# A minibinder against a helical face of a Rab-1D-like protein

The binder covers a largely helical surface of Ras-related protein Rab-1D-like from Lingula unguis, where exposed hydrophobic side chains lie among polar and acidic ones. It reaches that surface with an N-terminal loop and the first two helices of its 93-residue chain.

Target sequence: MENSNSTEESDSESDMSFKVIMIGKYGVGKSSLFRRFMKQGYSGAMTRKDTIGMDHYKRTFIIDGHDIKVTMWDTGGMERASLTGGYYRQADGVILCFSLTDPESFNCLSQSMLEVAMYCSVSKLFICGTKVDEISRDHDPHSLVTEDDIEIFKAQCGDEVVGGVYQVSAKTGAGVEEMFDDVARVLRDELDQKRREISRIRLGAELNEGVPSENKKACAC

Starting binder: GPNKPPLTKEELEEMLRFVPDVTELKTLQIFARLLRMTGEALGIDKEPEFAENLDNMERELDRAERSSGDAKARFIRAAVDYAIKVIEILLAL

Computed backbone of the complex, before any changes:
């Protein structure tokens, strides 16, 4: 099938498989999002026994009739400073998490972007505001992250870097599955675009002399 | 609001230590955005020295994106040099 360290190729190598991680301040709800990722219909899911000892979970999404596999990683309660290159390495997508009811968690997104740049440079970004269910009930408007705040941050990150922006509740489930579906779709589309670009380069190289695969892009993560 | 500073002095110092070794285009593209956001938050995004070096950084990254092989590597190294200048301007505030 493939033999070279080729970045693509082969018919069914085919099953698209992506790694997704979450980054954000402690307490914004990343572990709750992880539990939602493990699907409600999962046999022990409502009892939580299937989450014991897990540090990642692979889920299949059906997008346009194709199976897209996404592996989501959970920190397992580890402190951010204790996370190793294994957590970041080869992440295809990064969900930047903050709480809509905690402006300090939003202010930390710059540190989150620095972490992405240093450890996950080839990843697509997704911006996720959590705890949307808490906004209209108990909060002074001055203590909330606004939609304008989020749009300005997205624009500062750049459209080519940000694959989506979401406001969700891990508690009620509002918006969560829509976000996961969209993440899978965006990553599929990004890989398809990269594959077309590689094919174009190979065609150009065949017209000259081709030397494609040696360089390894440094595994950018 | 969005006027919160994106990078602290300590984070800028961490970036400065890291950036000389960067070879990945996407890493520098993110750095350029973080540096622009920081300059905007500090009110110096229009200062000539900051703006010129950051614009030059971004121009070299655009060139790198459209290039391959040794040319791409040279554009990336040029962008690194401009990044260092921008970070030093921010740290001198």

Every structure and every verdict on binding here is computed, and none is measured. Each mutant is built from the incumbent, the best design so far, and compared with it. Substitutions are always in the binder, and every residue mentioned with a number of 80 or above belongs to the target.

## The N-terminal loop and its helical neighbors

With p.Asn3Leu, predicted binding is stronger. Asn3 has no lasting contact with the target, whereas leucine rests against Pro103, Phe106 and Asp149 and hydrogen bonds to Asp149 through the backbone. A nonpolar side chain probably anchors the loop on the proline and phenylalanine rings. This mutant becomes the incumbent.

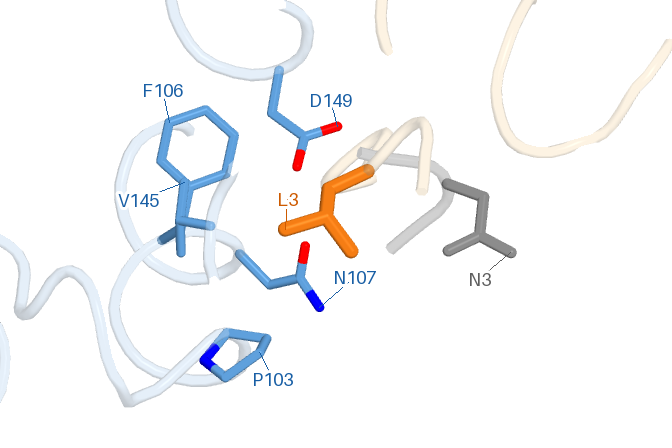
Close-up of p.Asn3Leu near Pro103, Phe106 and Asp149, with the old side chain gray, the new one orange and target residues blue. Here and below, any dashes link polar atoms that lie close in one sampled model; the text goes by what most predictions agree on, which may be fewer bonds.

The combination p.Leu3Met/p.Glu14Arg/p.Phe31Tyr ranks far worse. It replaces the loop leucine, reverses the charge of a helix 1 glutamate that pairs with Arg80, and adds a hydroxyl to a helix 2 ring lying on Leu114, Ala117 and Met118. Any of these could hurt, but the model finds no reliable placement for the binder, so the cause stays open.

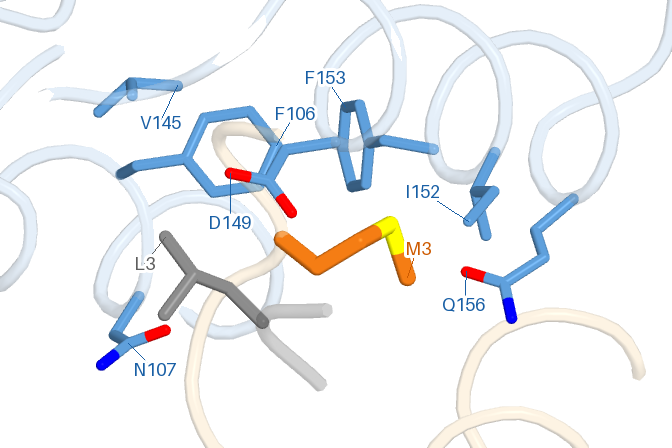
The p.Leu3Met substitution laid onto the earlier pose, near Phe106, Val145 and Asp149.

Predicted binding is essentially unchanged by p.Leu7Phe/p.Glu14Ile/p.Leu34Ala, although the binder docks differently. Loop position 7 moves from Ser110 to Met118. Ile14 only grazes Met113, where glutamate reached Arg80, Met118 and Tyr119, and Ala34 loses the leucine's contacts with Ser110, Met113 and Leu114. A tie in another pose says little about any one substitution, and the incumbent stays.

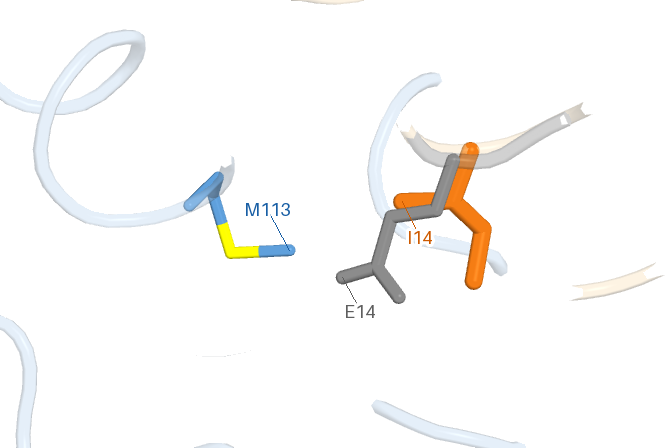
The p.Glu14Ile substitution beside Met113, with the old binder laid onto the new pose.

## Bulky side chains on the two helices

In helix 1, p.Phe18His is predicted to diminish binding. Both rings touch Met118, but imidazole is smaller and more polar, and likely a poorer partner for methionine. The backbone hydrogen bond from binder Pro5 to Ser110 also disappears.

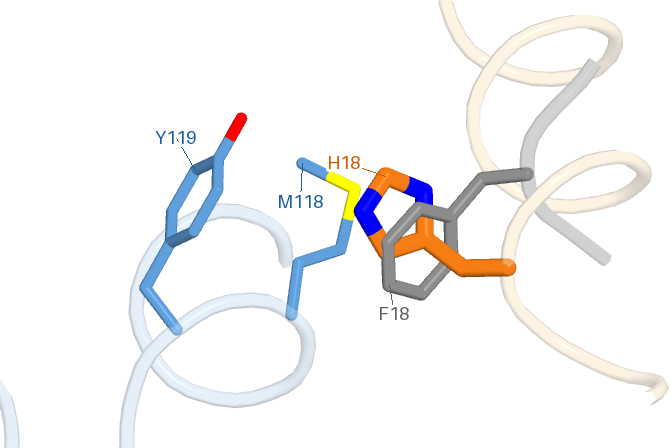
Position 18 in p.Phe18His, with Met118 and Tyr119.

For p.Leu42His, in helix 2, the predicted effect is neutral. Neither side chain has a steady partner on the target, which may explain the tolerance. A few contacts of binder Leu3 and Pro5 drop out at no evident cost, and the substitution is not kept.

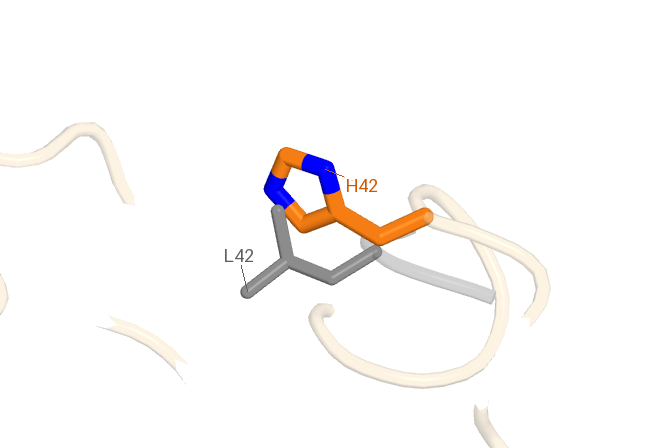
Close-up of p.Leu42His, with no target residue near enough to draw.

The mutant p.Phe31Leu ranks about level with the incumbent. Phenylalanine spans Leu114, Ala117 and Met118, while leucine reaches only Ala117. Binder Phe18 picks up a contact with Ala117, and Thr27 loses its hydrogen bond there. An aromatic ring seems dispensable if position 31 stays hydrophobic, but with nothing gained, Phe31 remains.

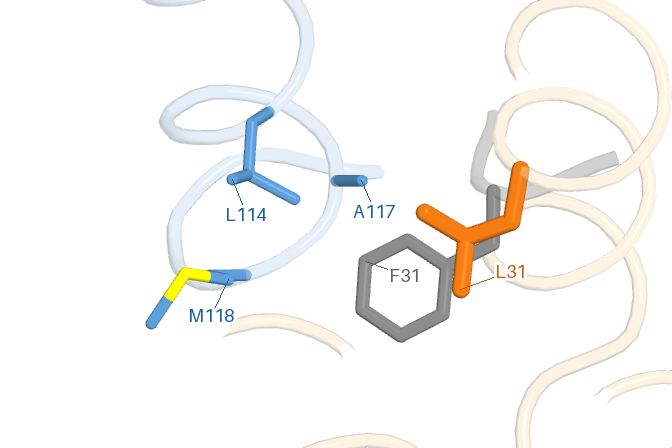
The p.Phe31Leu substitution facing Leu114, Ala117 and Met118.

## Polar positions in and around helix 2

Predicted binding is weaker with p.Arg33Glu. Arginine forms a salt bridge with Glu160, lies against Cys157 and hydrogen bonds to its backbone. Glutamate trades all this for a contact with Gln156, and binder Leu3 slips off Pro103 and Asp149. Placing a negative charge near an acidic target residue is the likely problem.

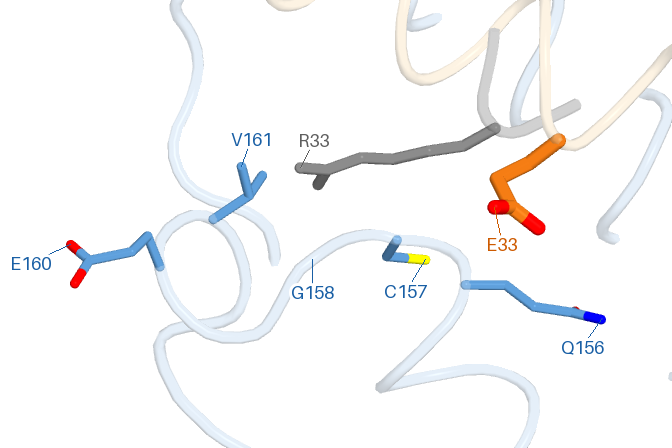
Position 33 in p.Arg33Glu, with Gln156, Cys157 and Glu160.

The substitution p.Glu40Leu is predicted to destabilize the complex. Glu40 only brushes Gln156, and leucine has no stable contact at all. Binder Pro5 and Leu7 also lose contacts with Ser110, and Arg33 stops resting on Cys157. The small local change does not readily explain these wider losses.

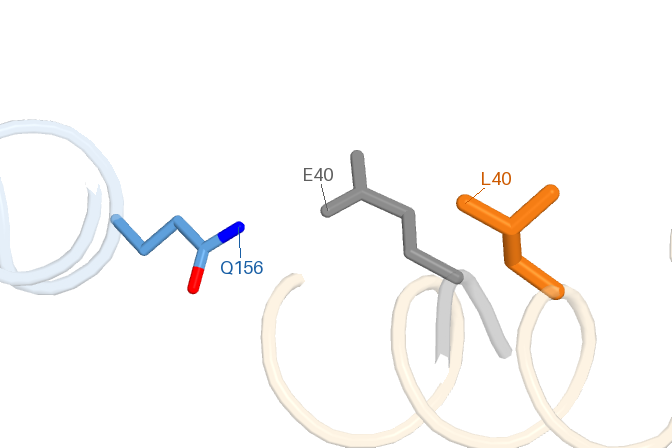
Close-up of p.Glu40Leu beside Gln156.

For p.Glu24Thr/p.Thr27Asn/p.Leu34Ala, the predicted effect is negative. Position 24, in the loop before helix 2, loses a faint contact with Ser121. Asn27 keeps threonine's hydrogen bond to the Ala117 backbone and adds one to Cys120, but no longer packs against Ala117. Ala34 retains Met113 and Leu114 while losing Ser110. The pose shifts, giving helix 1 new contacts and pulling Leu3 from Pro103 and Asp149. The loss cannot be assigned to one substitution.

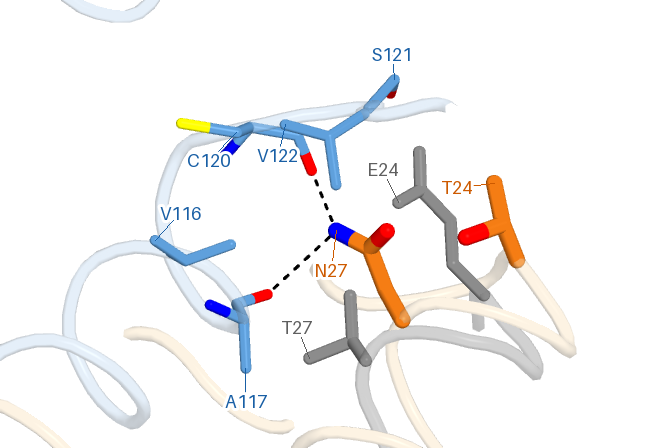
The p.Thr27Asn and p.Glu24Thr substitutions near Ala117, Cys120 and Ser121.

## Helix 1 and the loop before it

Predicted binding is much weaker with p.Phe18Asp. Aspartate still touches Met118, but the binder shifts and Leu3 again leaves Pro103 and Asp149. A short, charged side chain is costly to shield from water against a methionine. Together with the histidine result, this suggests that position 18 needs hydrophobic bulk.

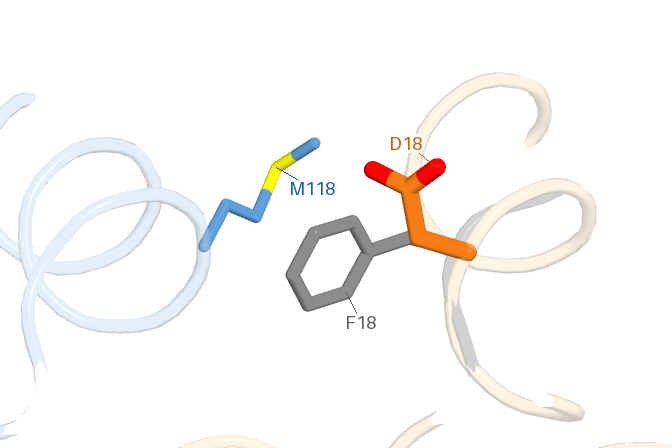
The p.Phe18Asp substitution beside Met118, with the old binder laid onto the new pose.

The conservative p.Glu11Asp is predicted to boost binding. Glutamate simply lies against Gln111 and Leu114, while aspartate keeps the Leu114 contact and hydrogen bonds to Gln111. Being one methylene shorter probably positions the carboxylate better for the glutamine amide. Binder Arg33 gains a contact with Gln156, and Leu3 loses Pro103. Asp11 is carried into the new incumbent.

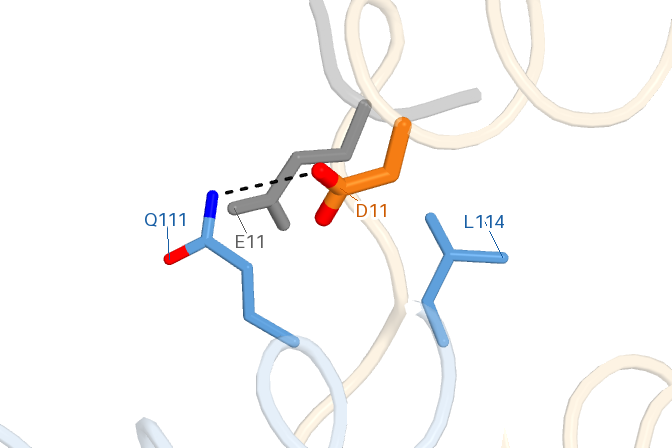
Position 11 in p.Glu11Asp, with Gln111 and Leu114.

Back in the loop, p.Leu3Arg ranks far worse. Leu3 has no steady target contact in this comparison, and neither does arginine. The one contact lost is a hydrogen bond between binder Thr27 and Ser121, so the contacts do not account for the size of the drop. A charged side chain may be ill suited to the Pro103 and Phe106 patch that leucine occupies in other models.

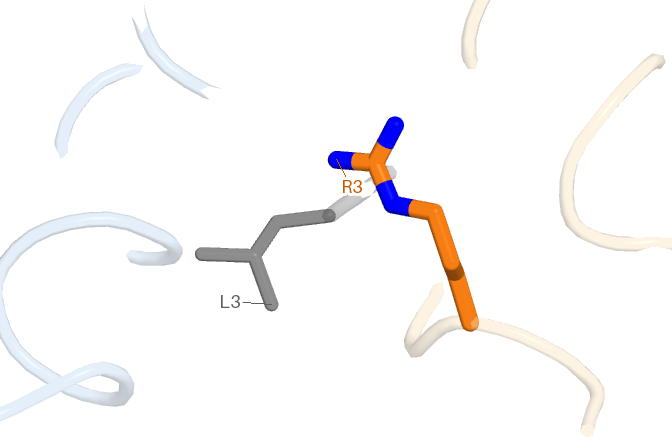
Close-up of p.Leu3Arg, with the old binder laid onto the new pose and no target residue near enough to draw.

## Helix 2 and the contacts flanking it

The substitution p.Arg33Lys is predicted to stabilize the complex. Arginine here rests on Gln156 and Cys157, whereas lysine only skims those two and Gly158. Binder Leu3 regains Pro103, while the Glu14 salt bridge to Arg80 and the Thr27 bond to Ser121 go. The contacts offer no clear reason for the gain, though lysine keeps the positive charge near Glu160 with less bulk. This mutant is the new incumbent.

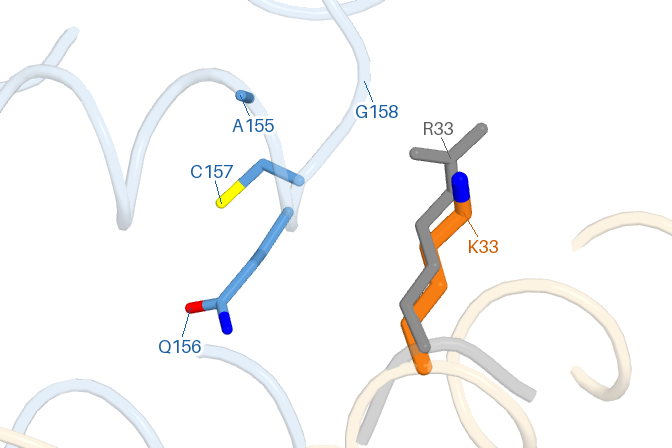
The p.Arg33Lys substitution near Gln156, Cys157 and Gly158.

One helical turn along, p.Met37Gln ranks worse. Glutamine keeps methionine's contact with Gln156 and adds a hydrogen bond to it. However, the pose shifts, and the binder loop loses contacts from Pro2 to Ile152, Leu3 to Asp149 and Leu7 to Leu114. The new bond apparently cannot make up for the loss of methionine's flexible, nonpolar chain.

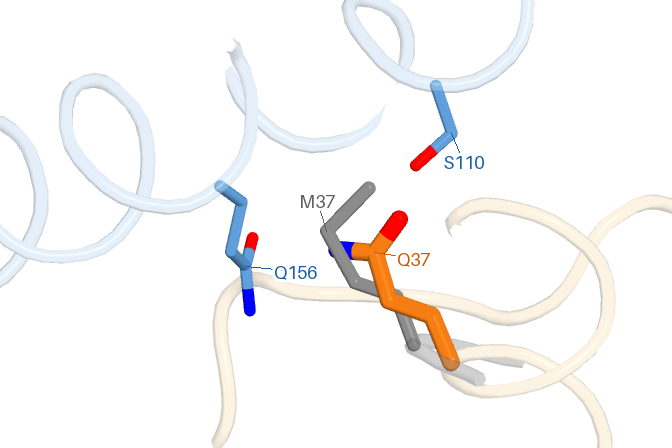
Position 37 in p.Met37Gln, with Ser110 and Gln156.

With p.Glu14Met, predicted binding hardly moves. Methionine keeps the helix 1 contact with Met118 but gives up glutamate's hydrogen bond to Tyr119. Elsewhere, binder Lys33 pairs with Glu160 and Met37 reaches Phe153. The acid seems inessential at position 14, but the incumbent is retained.

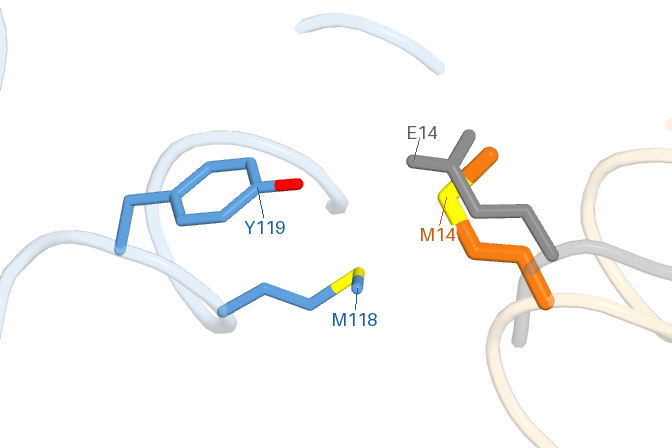
Close-up of p.Glu14Met with Met118 and Tyr119.

The mutant p.Met37Leu is predicted to diminish binding sharply. Leucine touches Phe153 as well as Gln156, and binder Glu24 gains a hydrogen bond to Ser121, so the contacts alone do not explain the result. Hydrophobicity is evidently not enough. Since glutamine also fares poorly, the site may need a side chain that is both unbranched and nonpolar.

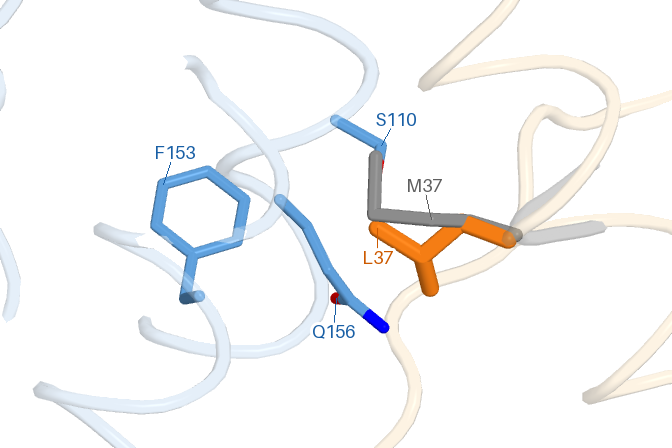
The p.Met37Leu substitution among Ser110, Phe153 and Gln156.

For p.Pro6Ala/p.Arg36Asn/p.Glu40Leu, the predicted effect is positive. Ala6 makes a backbone hydrogen bond to Ser110, which proline only grazes in the incumbent. Position 36 has no steady contact before or after, and position 40 still just brushes Gln156. Binder Leu3 gains Val145, Pro5 gains Phe106 and Met37 gains Met113. Removing the proline ring may let the loop settle closer, but no mutant isolates that change, and p.Glu40Leu alone ranks worse in an earlier background. All three substitutions are kept.

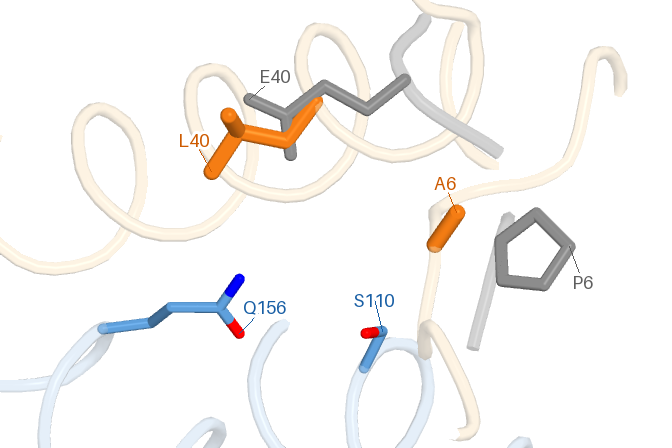
The p.Pro6Ala and p.Glu40Leu substitutions, with Ser110 and Gln156.

## The interface as a whole

That last mutant is the best design overall, carrying p.Asn3Leu/p.Pro6Ala/p.Glu11Asp/p.Arg33Lys/p.Arg36Asn/p.Glu40Leu. It ranks far better than the starting binder, and its interface is predicted with confidence.

Final binder: GPLKPALTKEDLEEMLRFVPDVTELKTLQIFAKLLNMTGLALGIDKEPEFAENLDNMERELDRAERSSGDAKARFIRAAVDYAIKVIEILLAL

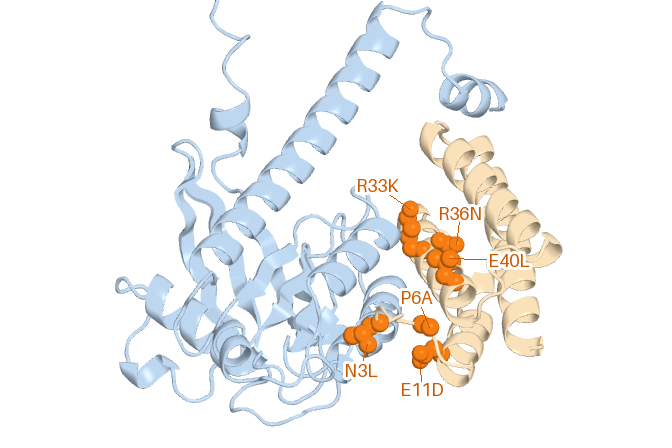
The whole final complex, with the target pale blue, the binder pale orange and the side chains that differ from the start as orange spheres.

The predictions favor a binder loop that lies close along the target, with leucine at position 3 on Pro103, Phe106 and Val145, and backbone hydrogen bonds to Asp149 and Ser110. Several weaker mutants lose part of this attachment, even when the substitution is far away.

Across Met113, Leu114, Ala117 and Met118, they favor hydrophobic cover. Phenylalanine is the best residue tried at binder position 18, and position 31 accepts phenylalanine or leucine. Met15, Ile30 and Leu34 complete the cover, though none is tested alone. Near Phe153 and Gln156, position 37 prefers methionine to either alternative.

At the polar margins, the models prefer aspartate at position 11 beside Gln111 and lysine at position 33 near Glu160, while positions 14 and 42 show some tolerance. They argue against arginine at 3, polar or charged residues at 18, an acid at 33, and glutamine or leucine at 37. An added contact or hydrogen bond is not enough to make such a change favorable in these predictions.